# Pairing with an exposed strand: minibinder variants against VirB7

An exposed β-strand edge poses a particular chemical problem. Its backbone amides and carbonyls can already hydrogen-bond with water, so a binder must replace those bonds in good geometry while accommodating the greasy and charged side chains around them. Here the edge belonged to the putative lipoprotein VirB7 of a bacterial type IV secretion system, and the binder was an 87-residue minibinder. Every structure and outcome below came from a predictive model, and no binding was measured.

Target sequence: MKKLFIAALAVVALAGCKEEGGAFVGQWKNNAKMPETITVTEASGGYRAVAQIDEDKKGYMNVEVVLKAESDKLLVRDKDGKRALEIAADGKMTSYLRHGKDDTFTKVN

Starting binder: SNIIIEEADRYRLEYDEKEQELTIDLSVSKNGRKFTDEQVEELLMKLMSRGLKVSYSADEEEIVVDDVTLETYEKVKKLVEEFSKAN

Folding the sequences together gives this model.
């Protein structure tokens, strides 16, 4: 019993180090007039976010940024440490990648 | 086959007519002047609202516009010039 607990504790410790920022990985969508999709992937030493906007029958815009974990609930821009993505207690994400946005995002498959 | 390069104080344009690709390099800074993040967002929105296919790398500070004809390039060049003067 003590040996299994020690092994489980070691696994949790390793998973904790590897899981910092892991909750961000995946695809996130807002429910707004101008739909935005944010895709977060793992990258060497951090994370990569791509925010995609497709304006109906007009142009589109992709914004790419390299991020690092400040905590398990906060990714910051690797370049300058500015807040980029933040997960609230309810599991929804706020994006600071676009100025003037206050939409929240829900993780999708 | 032709590549057109235009350089200003806070940006550099590189247009590849064969690939129909326009690059707007915002890492250019003469006299320490650079666009702010808010100004970059505004420029991106102006470009997209004109029906352009825009990609931005925050780390490279570079905008790429796809499917740009020479006529569209001239319009975008003027737009960026006017944006820079206004800001």
């Amino acid at each position: 019993m003590k040996k299994l607990f020690i092994a489980a504790l070691a696994v949790v410790a390793l998973a904790g180090c590897k899981e910092e920022g892991g909750a961000f990985v995946g695809q996130w969508k807002n429910n707004a007039k101008m739909p935005e999709t944010i895709t977060v992937t793992e990258a060497s030493g951090g994370y990569r976010a791509v925010a995609q906007i497709d304006e109906d029958k007009k142009g589109y815009m992709n914004v790419e940024v390299v991020l690092k974990a400040e905590s398990d609930k906060l990714l910051v821009r690797d370049k300058d440490g500015k807040r980029a993505l933040e997960i609230a207690a309810d599991g929804k994400m706020t994006s600071y990648l676009r100025h003037g946005k206050d939409d929240t995002f829900t993780k999708v498959n | 086959s032709n590549i057109i390069i235009e350089e200003a104080d806070r940006y550099r344009l590189e247009y590849d007519e064969k690939e129909q690709e326009l690059t707007i390099d915002l890492s250019v800074s003469k006299n320490g002047r650079k666009f702010t993040d808010e100004q970059v967002e505004e420029l991106l929105m102006k470009l997209m609202s004109r029906g352009l296919k825009v990609s931005y790398s925050a780390d490279e500070e570079e905008i790429v516009v796809d499917d740009v004809t020479l006529e569209t390039y001239e319009k975008v060049k003027k737009l960026v010039e006017e944006f820079s003067k206004a800001n």

In the starting model, binder residues 52 to 58 paired through their backbone with target Tyr60, Asn62 and Glu64. The binder's first helix covered target Met61 and brought acidic side chains toward target Arg77, Lys82, Arg98 and His99. Each round made one substitution in the parent sequence, meaning the best design up to that point.

## Round 1: Ser55Asn

Binder Ser55, in the pairing strand, only grazed target Asn62. With asparagine there, predicted binding was much stronger, and the variant became the parent sequence. Asn55 hydrogen-bonded to target Asn62, probably because its longer side chain could span the gap. Binder Asp66 also gained a hydrogen bond to target Tyr60.

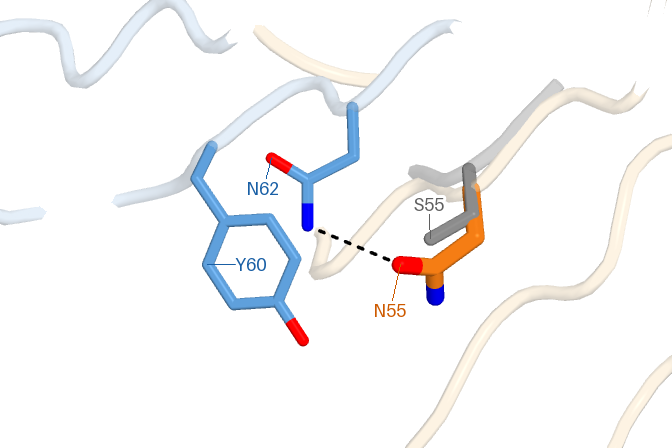
Ser55Asn beside target Tyr60 and Asn62, with the old side chain gray, the new one orange and target residues blue. In every panel, a dashed line is a polar contact in that particular model; the text counts only contacts that most of the models share.

## Round 2: Lys53Leu

Binder Lys53, in the same strand, lay against target Tyr60. Leucine made predicted binding much weaker. The model could not place this variant reliably, leaving no contacts to explain the loss.

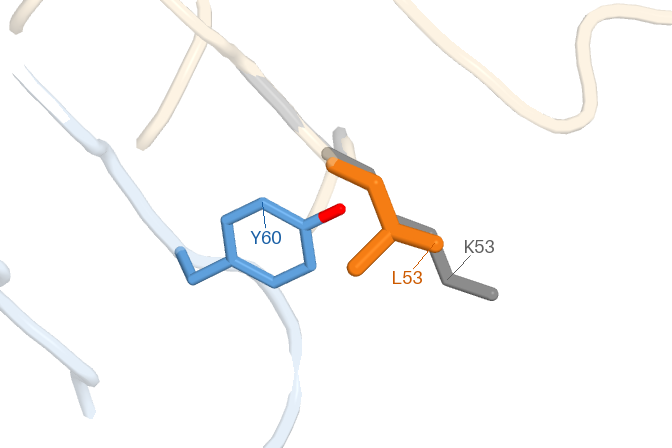
Lys53Leu laid onto the parent's pose, beside target Tyr60.

## Round 3: Lys53His

The same lysine, resting on target Tyr60, was next changed to histidine. Predicted binding was weaker. His53 still touched the tyrosine, but the hydrogen bond from binder Asp66 to that residue disappeared. Lysine's long, charged side chain may have helped organize this small cluster.

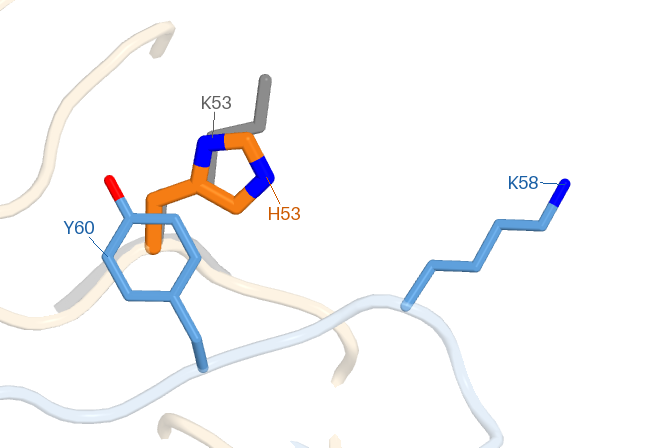
Lys53His with target Lys58 and Tyr60.

## Round 4: Asp59Tyr

Binder Asp59, in a loop, touched target Val66 and hydrogen-bonded to its backbone, while its own backbone bonded to target Lys79. The tyrosine variant had much weaker predicted binding. Tyr59 kept the Val66 contact but neither hydrogen bond, suggesting that a bulky ring could not replace a short polar anchor.

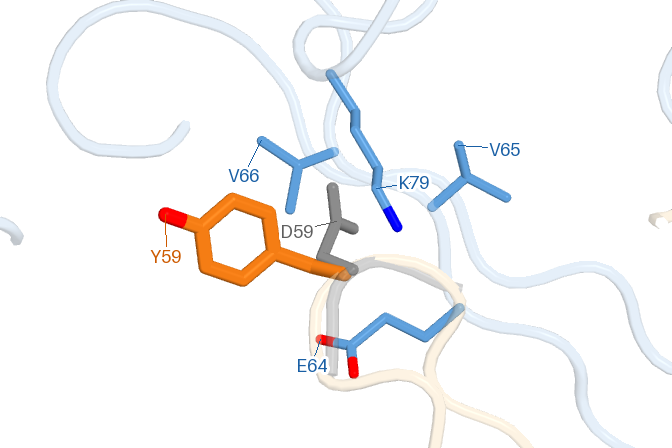
Asp59Tyr with target Glu64, Val65, Val66 and Lys79.

## Round 5: Tyr56Asp

Binder Tyr56 paired with the backbone of target Asn62 and Glu64 and leaned on target Val63. Predicted binding became much weaker with aspartate, and no dependable complex emerged. Aspartate is a poor strand former and would put a charge beside valine, either of which might account for the result.

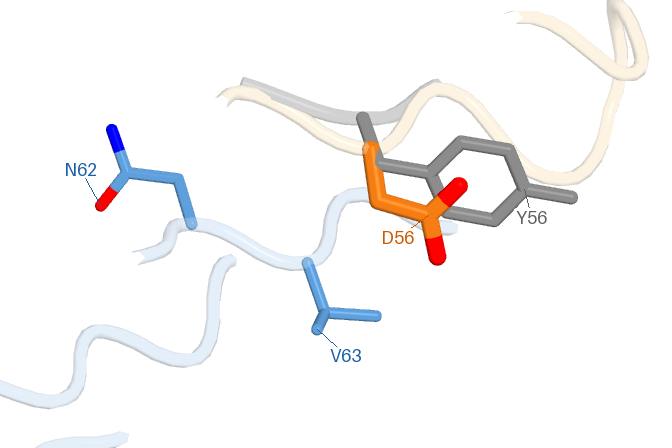
Tyr56Asp near target Asn62 and Val63.

## Round 6: Glu41Thr

Binder Glu41, on the first helix, lay against target Arg98 and His99, forming a salt bridge with the former and hydrogen bonds with the latter. Threonine left predicted binding about the same and was not carried forward. Thr41 retained only contact with Arg98, while binder Asp37 came against His99. The glutamate's polar bonds apparently added little net benefit, as is common near solvent.

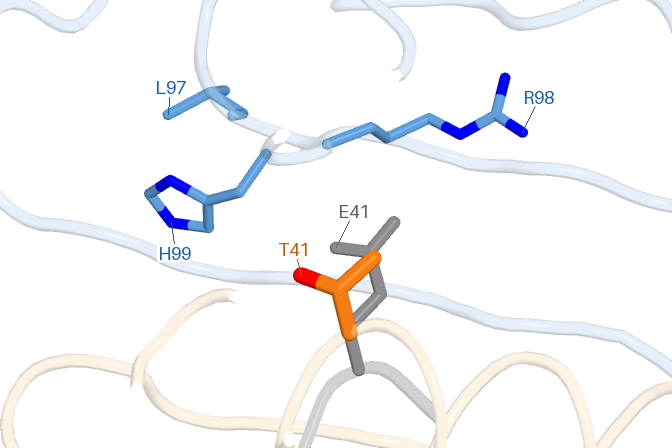
Glu41Thr with target Leu97, Arg98 and His99.

## Round 7: Gly51Ile

Binder Gly51, in the loop before the pairing strand, made only glancing contact with target Lys58 and Gly59. Isoleucine weakened predicted binding. It reached target Lys58, but binder Asp59 lost its backbone hydrogen bond to target Lys79. A branched residue may have strained a loop suited to glycine's flexibility.

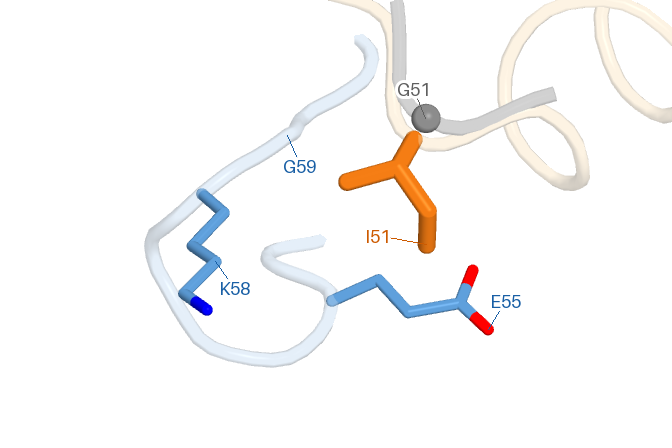
Gly51Ile with target Glu55, Lys58 and Gly59.

## Round 8: Tyr56Phe

This substitution removed the hydroxyl from binder Tyr56, the strand residue over target Val63. Predicted binding was essentially unchanged, and the parent sequence kept tyrosine. Phe56 preserved the backbone pairing and the Val63 contact, so the hydroxyl appeared dispensable.

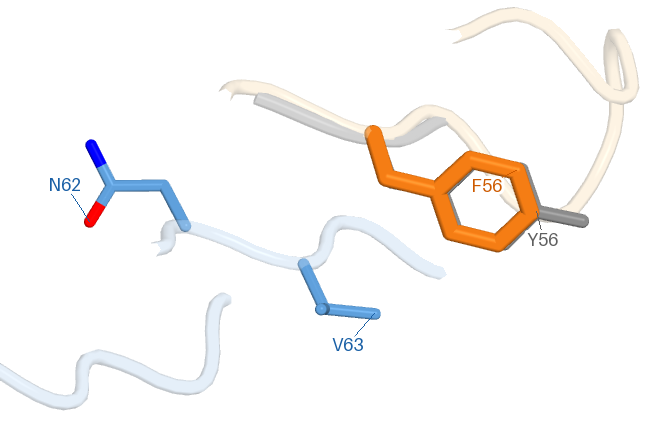
Tyr56Phe near target Asn62 and Val63.

## Round 9: Tyr56Met

Methionine then replaced the whole ring over target Val63 with a flexible chain. The result was weaker predicted binding. Met56 made the same local contacts; elsewhere, binder Asp59 gained contact with target Val65, and binder Asp37 lost its salt bridge to target Arg77. Together, the three variants at position 56 suggested that a rigid aromatic ring supported the interface best.

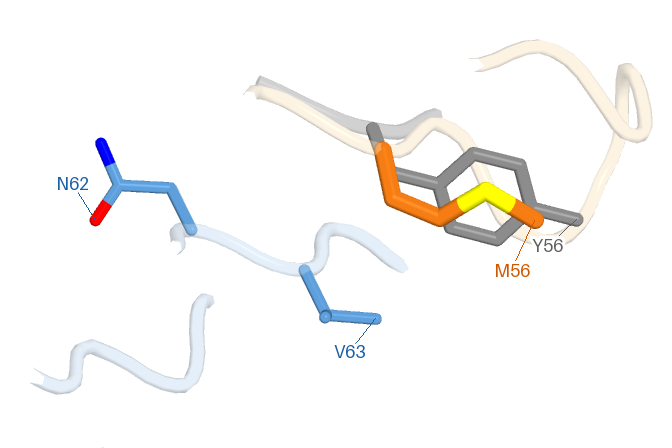
Tyr56Met near target Asn62 and Val63.

## Round 10: Asn55Pro

Binder Asn55, hydrogen-bonded to target Asn62, was exchanged for proline. Predicted binding was far weaker, and the binder's placement was uncertain. Proline lacks an amide hydrogen and restricts the backbone, so it probably disrupted the pairing strand.

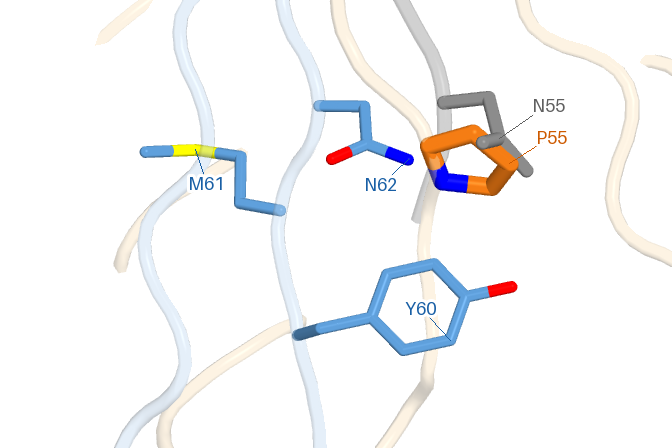
Asn55Pro laid onto the parent's pose, with target Tyr60, Met61 and Asn62.

## Round 11: Lys53Phe

Phenylalanine took the place of binder Lys53 against target Tyr60. Much weaker predicted binding followed, with no trustworthy arrangement of the two chains. Since leucine, histidine and phenylalanine all fell short, lysine's charge or flexibility seemed more useful here than hydrophobicity or a ring.

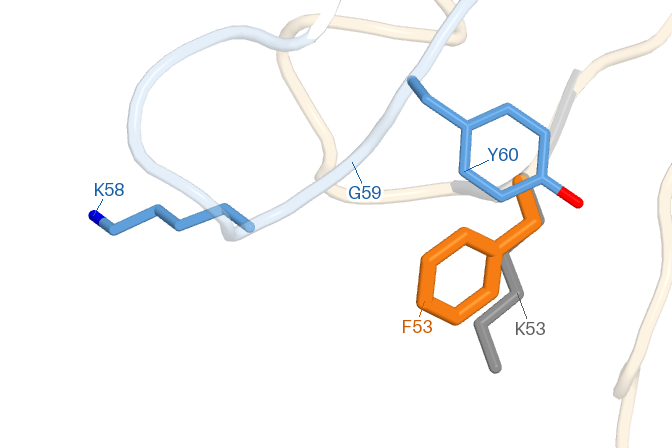
Lys53Phe laid onto the parent's pose, with target Lys58, Gly59 and Tyr60.

## Round 12: Glu41Lys

This substitution reversed the charge of binder Glu41, the partner of target Arg98 and His99. Predicted binding was much weaker, and the model settled on no reliable complex. Because neutral threonine had been tolerated, repulsion from Arg98 was a likelier cause than the missing salt bridge.

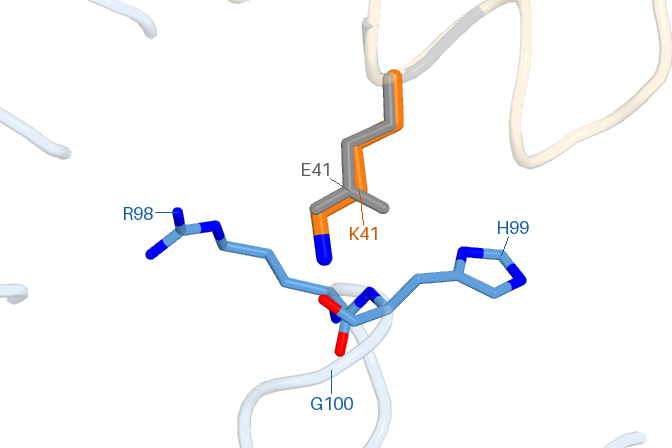
Glu41Lys laid onto the parent's pose, with target Arg98, His99 and Gly100.

## Round 13: Met48Phe

Binder Met48, on the first helix, sat among target Ile53, Glu55, Tyr60 and Met61. Phenylalanine strengthened predicted binding and joined Asn55 in the parent sequence. Its ring kept those neighbors and reached target Met34, plausibly filling this largely nonpolar patch more fully. Target Met61 gained contact with binder Val54 and lost it with binder Leu44, and binder Asp59 lost its backbone bond to target Lys79.

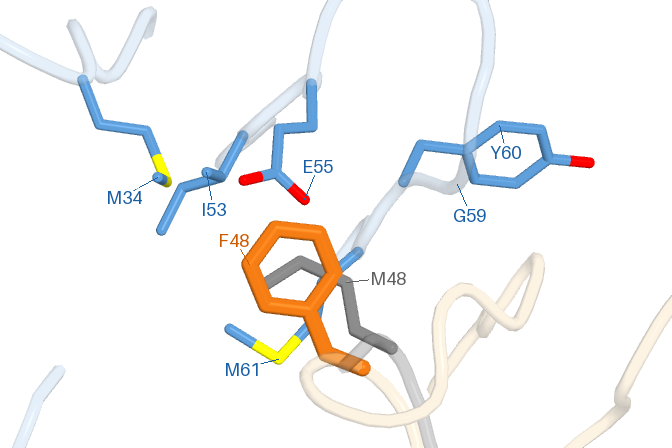
Met48Phe among target Met34, Ile53, Glu55, Tyr60 and Met61.

## Round 14: Glu41Arg

In the new parent sequence, binder Glu41 touched target Arg98 and His99 and hydrogen-bonded to the His99 backbone. Arginine gave much weaker predicted binding. Arg41 still touched both residues and bonded instead to the backbone of target Tyr96, while binder Asp59 regained its bond to target Lys79. As with lysine, a positive charge near target Arg98 was the likely liability.

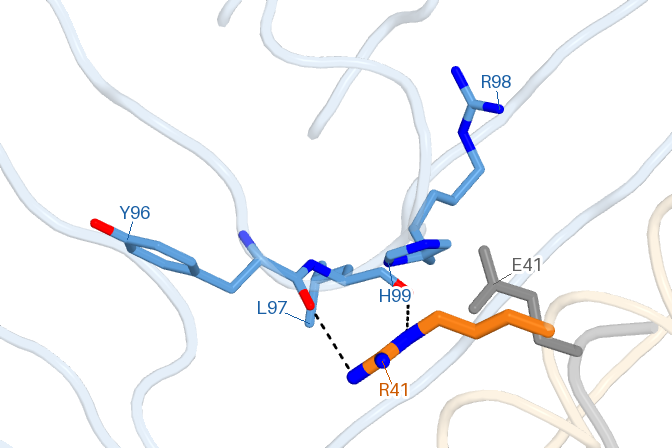
Glu41Arg with target Tyr96, Leu97, Arg98 and His99.

## Round 15: Glu81Gln

Binder Glu81, on the second helix, had no persistent contact with the target. Predicted binding hardly moved with glutamine, which was not retained. Gln81 likewise stayed clear of the interface, consistent with that result.

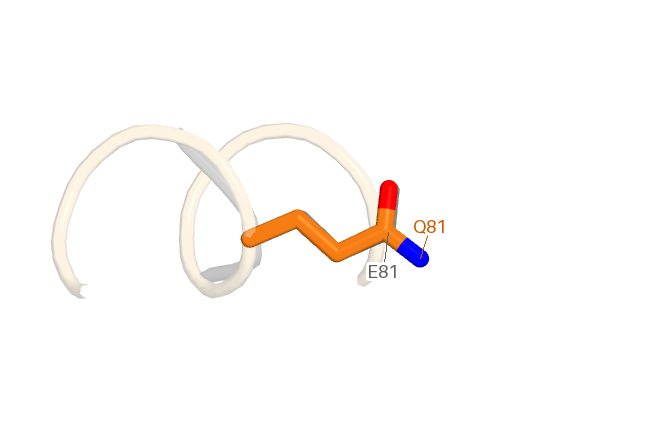
Glu81Gln, with no target residue near enough to draw.

## Round 16: Ala58Val

Binder Ala58, in the loop after the pairing strand, made a backbone hydrogen bond with target Glu64 and touched target Val65. Predicted binding was stronger with valine, which entered the parent sequence. Val58 kept both interactions, and its backbone gained a hydrogen bond to target Lys79. The larger, branched side chain may have fitted Val65 more closely and steadied the loop.

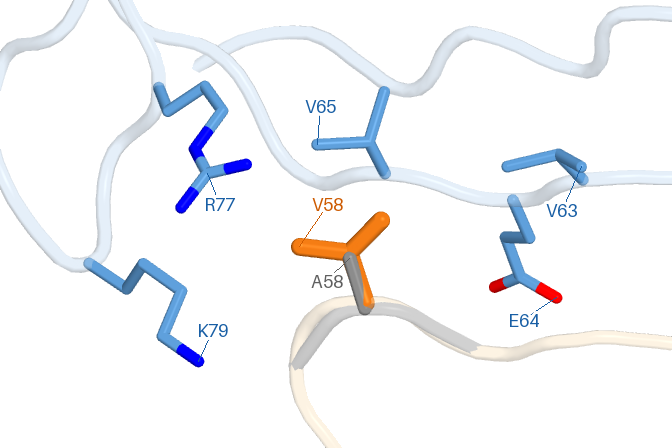
Ala58Val with target Val63, Glu64, Val65, Arg77 and Lys79.

## Round 17: Glu17Lys

Binder Glu17 occupied a loop and made no lasting target contact. Lysine produced no appreciable change in predicted binding, so the parent sequence stood. Lys17 also found no partner, suggesting that the cost of charge reversal at position 41 had been local.

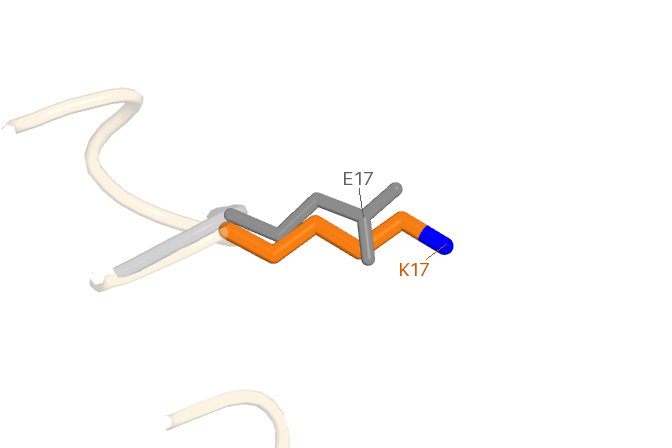
Glu17Lys, with no target residue near enough to draw.

## The resulting design

The best design in the series was Met48Phe/Ser55Asn/Ala58Val. Its predicted binding was much stronger than that of the starting binder, and its interface was modelled with confidence.

Final binder: SNIIIEEADRYRLEYDEKEQELTIDLSVSKNGRKFTDEQVEELLMKLFSRGLKVNYSVDEEEIVVDDVTLETYEKVKKLVEEFSKAN

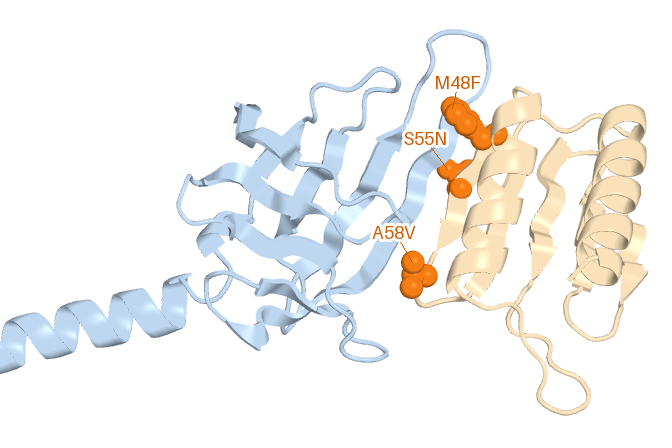
The final complex, with the target pale blue, the binder pale orange and the Met48Phe/Ser55Asn/Ala58Val side chains as orange spheres.

## What this target asks of a binder

The predictions favored an intact binder strand paired with target Tyr60, Asn62 and Glu64. Along it, they preferred lysine at binder position 53 against target Tyr60, asparagine at 55 to hydrogen-bond with target Asn62, an aromatic ring at 56 over target Val63, and valine at 58 against target Val65. In the flanking binder loops, Gly51 and Asp59 each outperformed the one bulky replacement tried.

On the binder's helix, the predictions favored phenylalanine at 48 for the patch around target Met34, Ile53 and Met61, and accepted either glutamate or neutral threonine at 41. They disfavored positive charge at 41 beside target Arg98, nonpolar or aromatic replacements at 53, proline at 55, and loss of the ring at 56.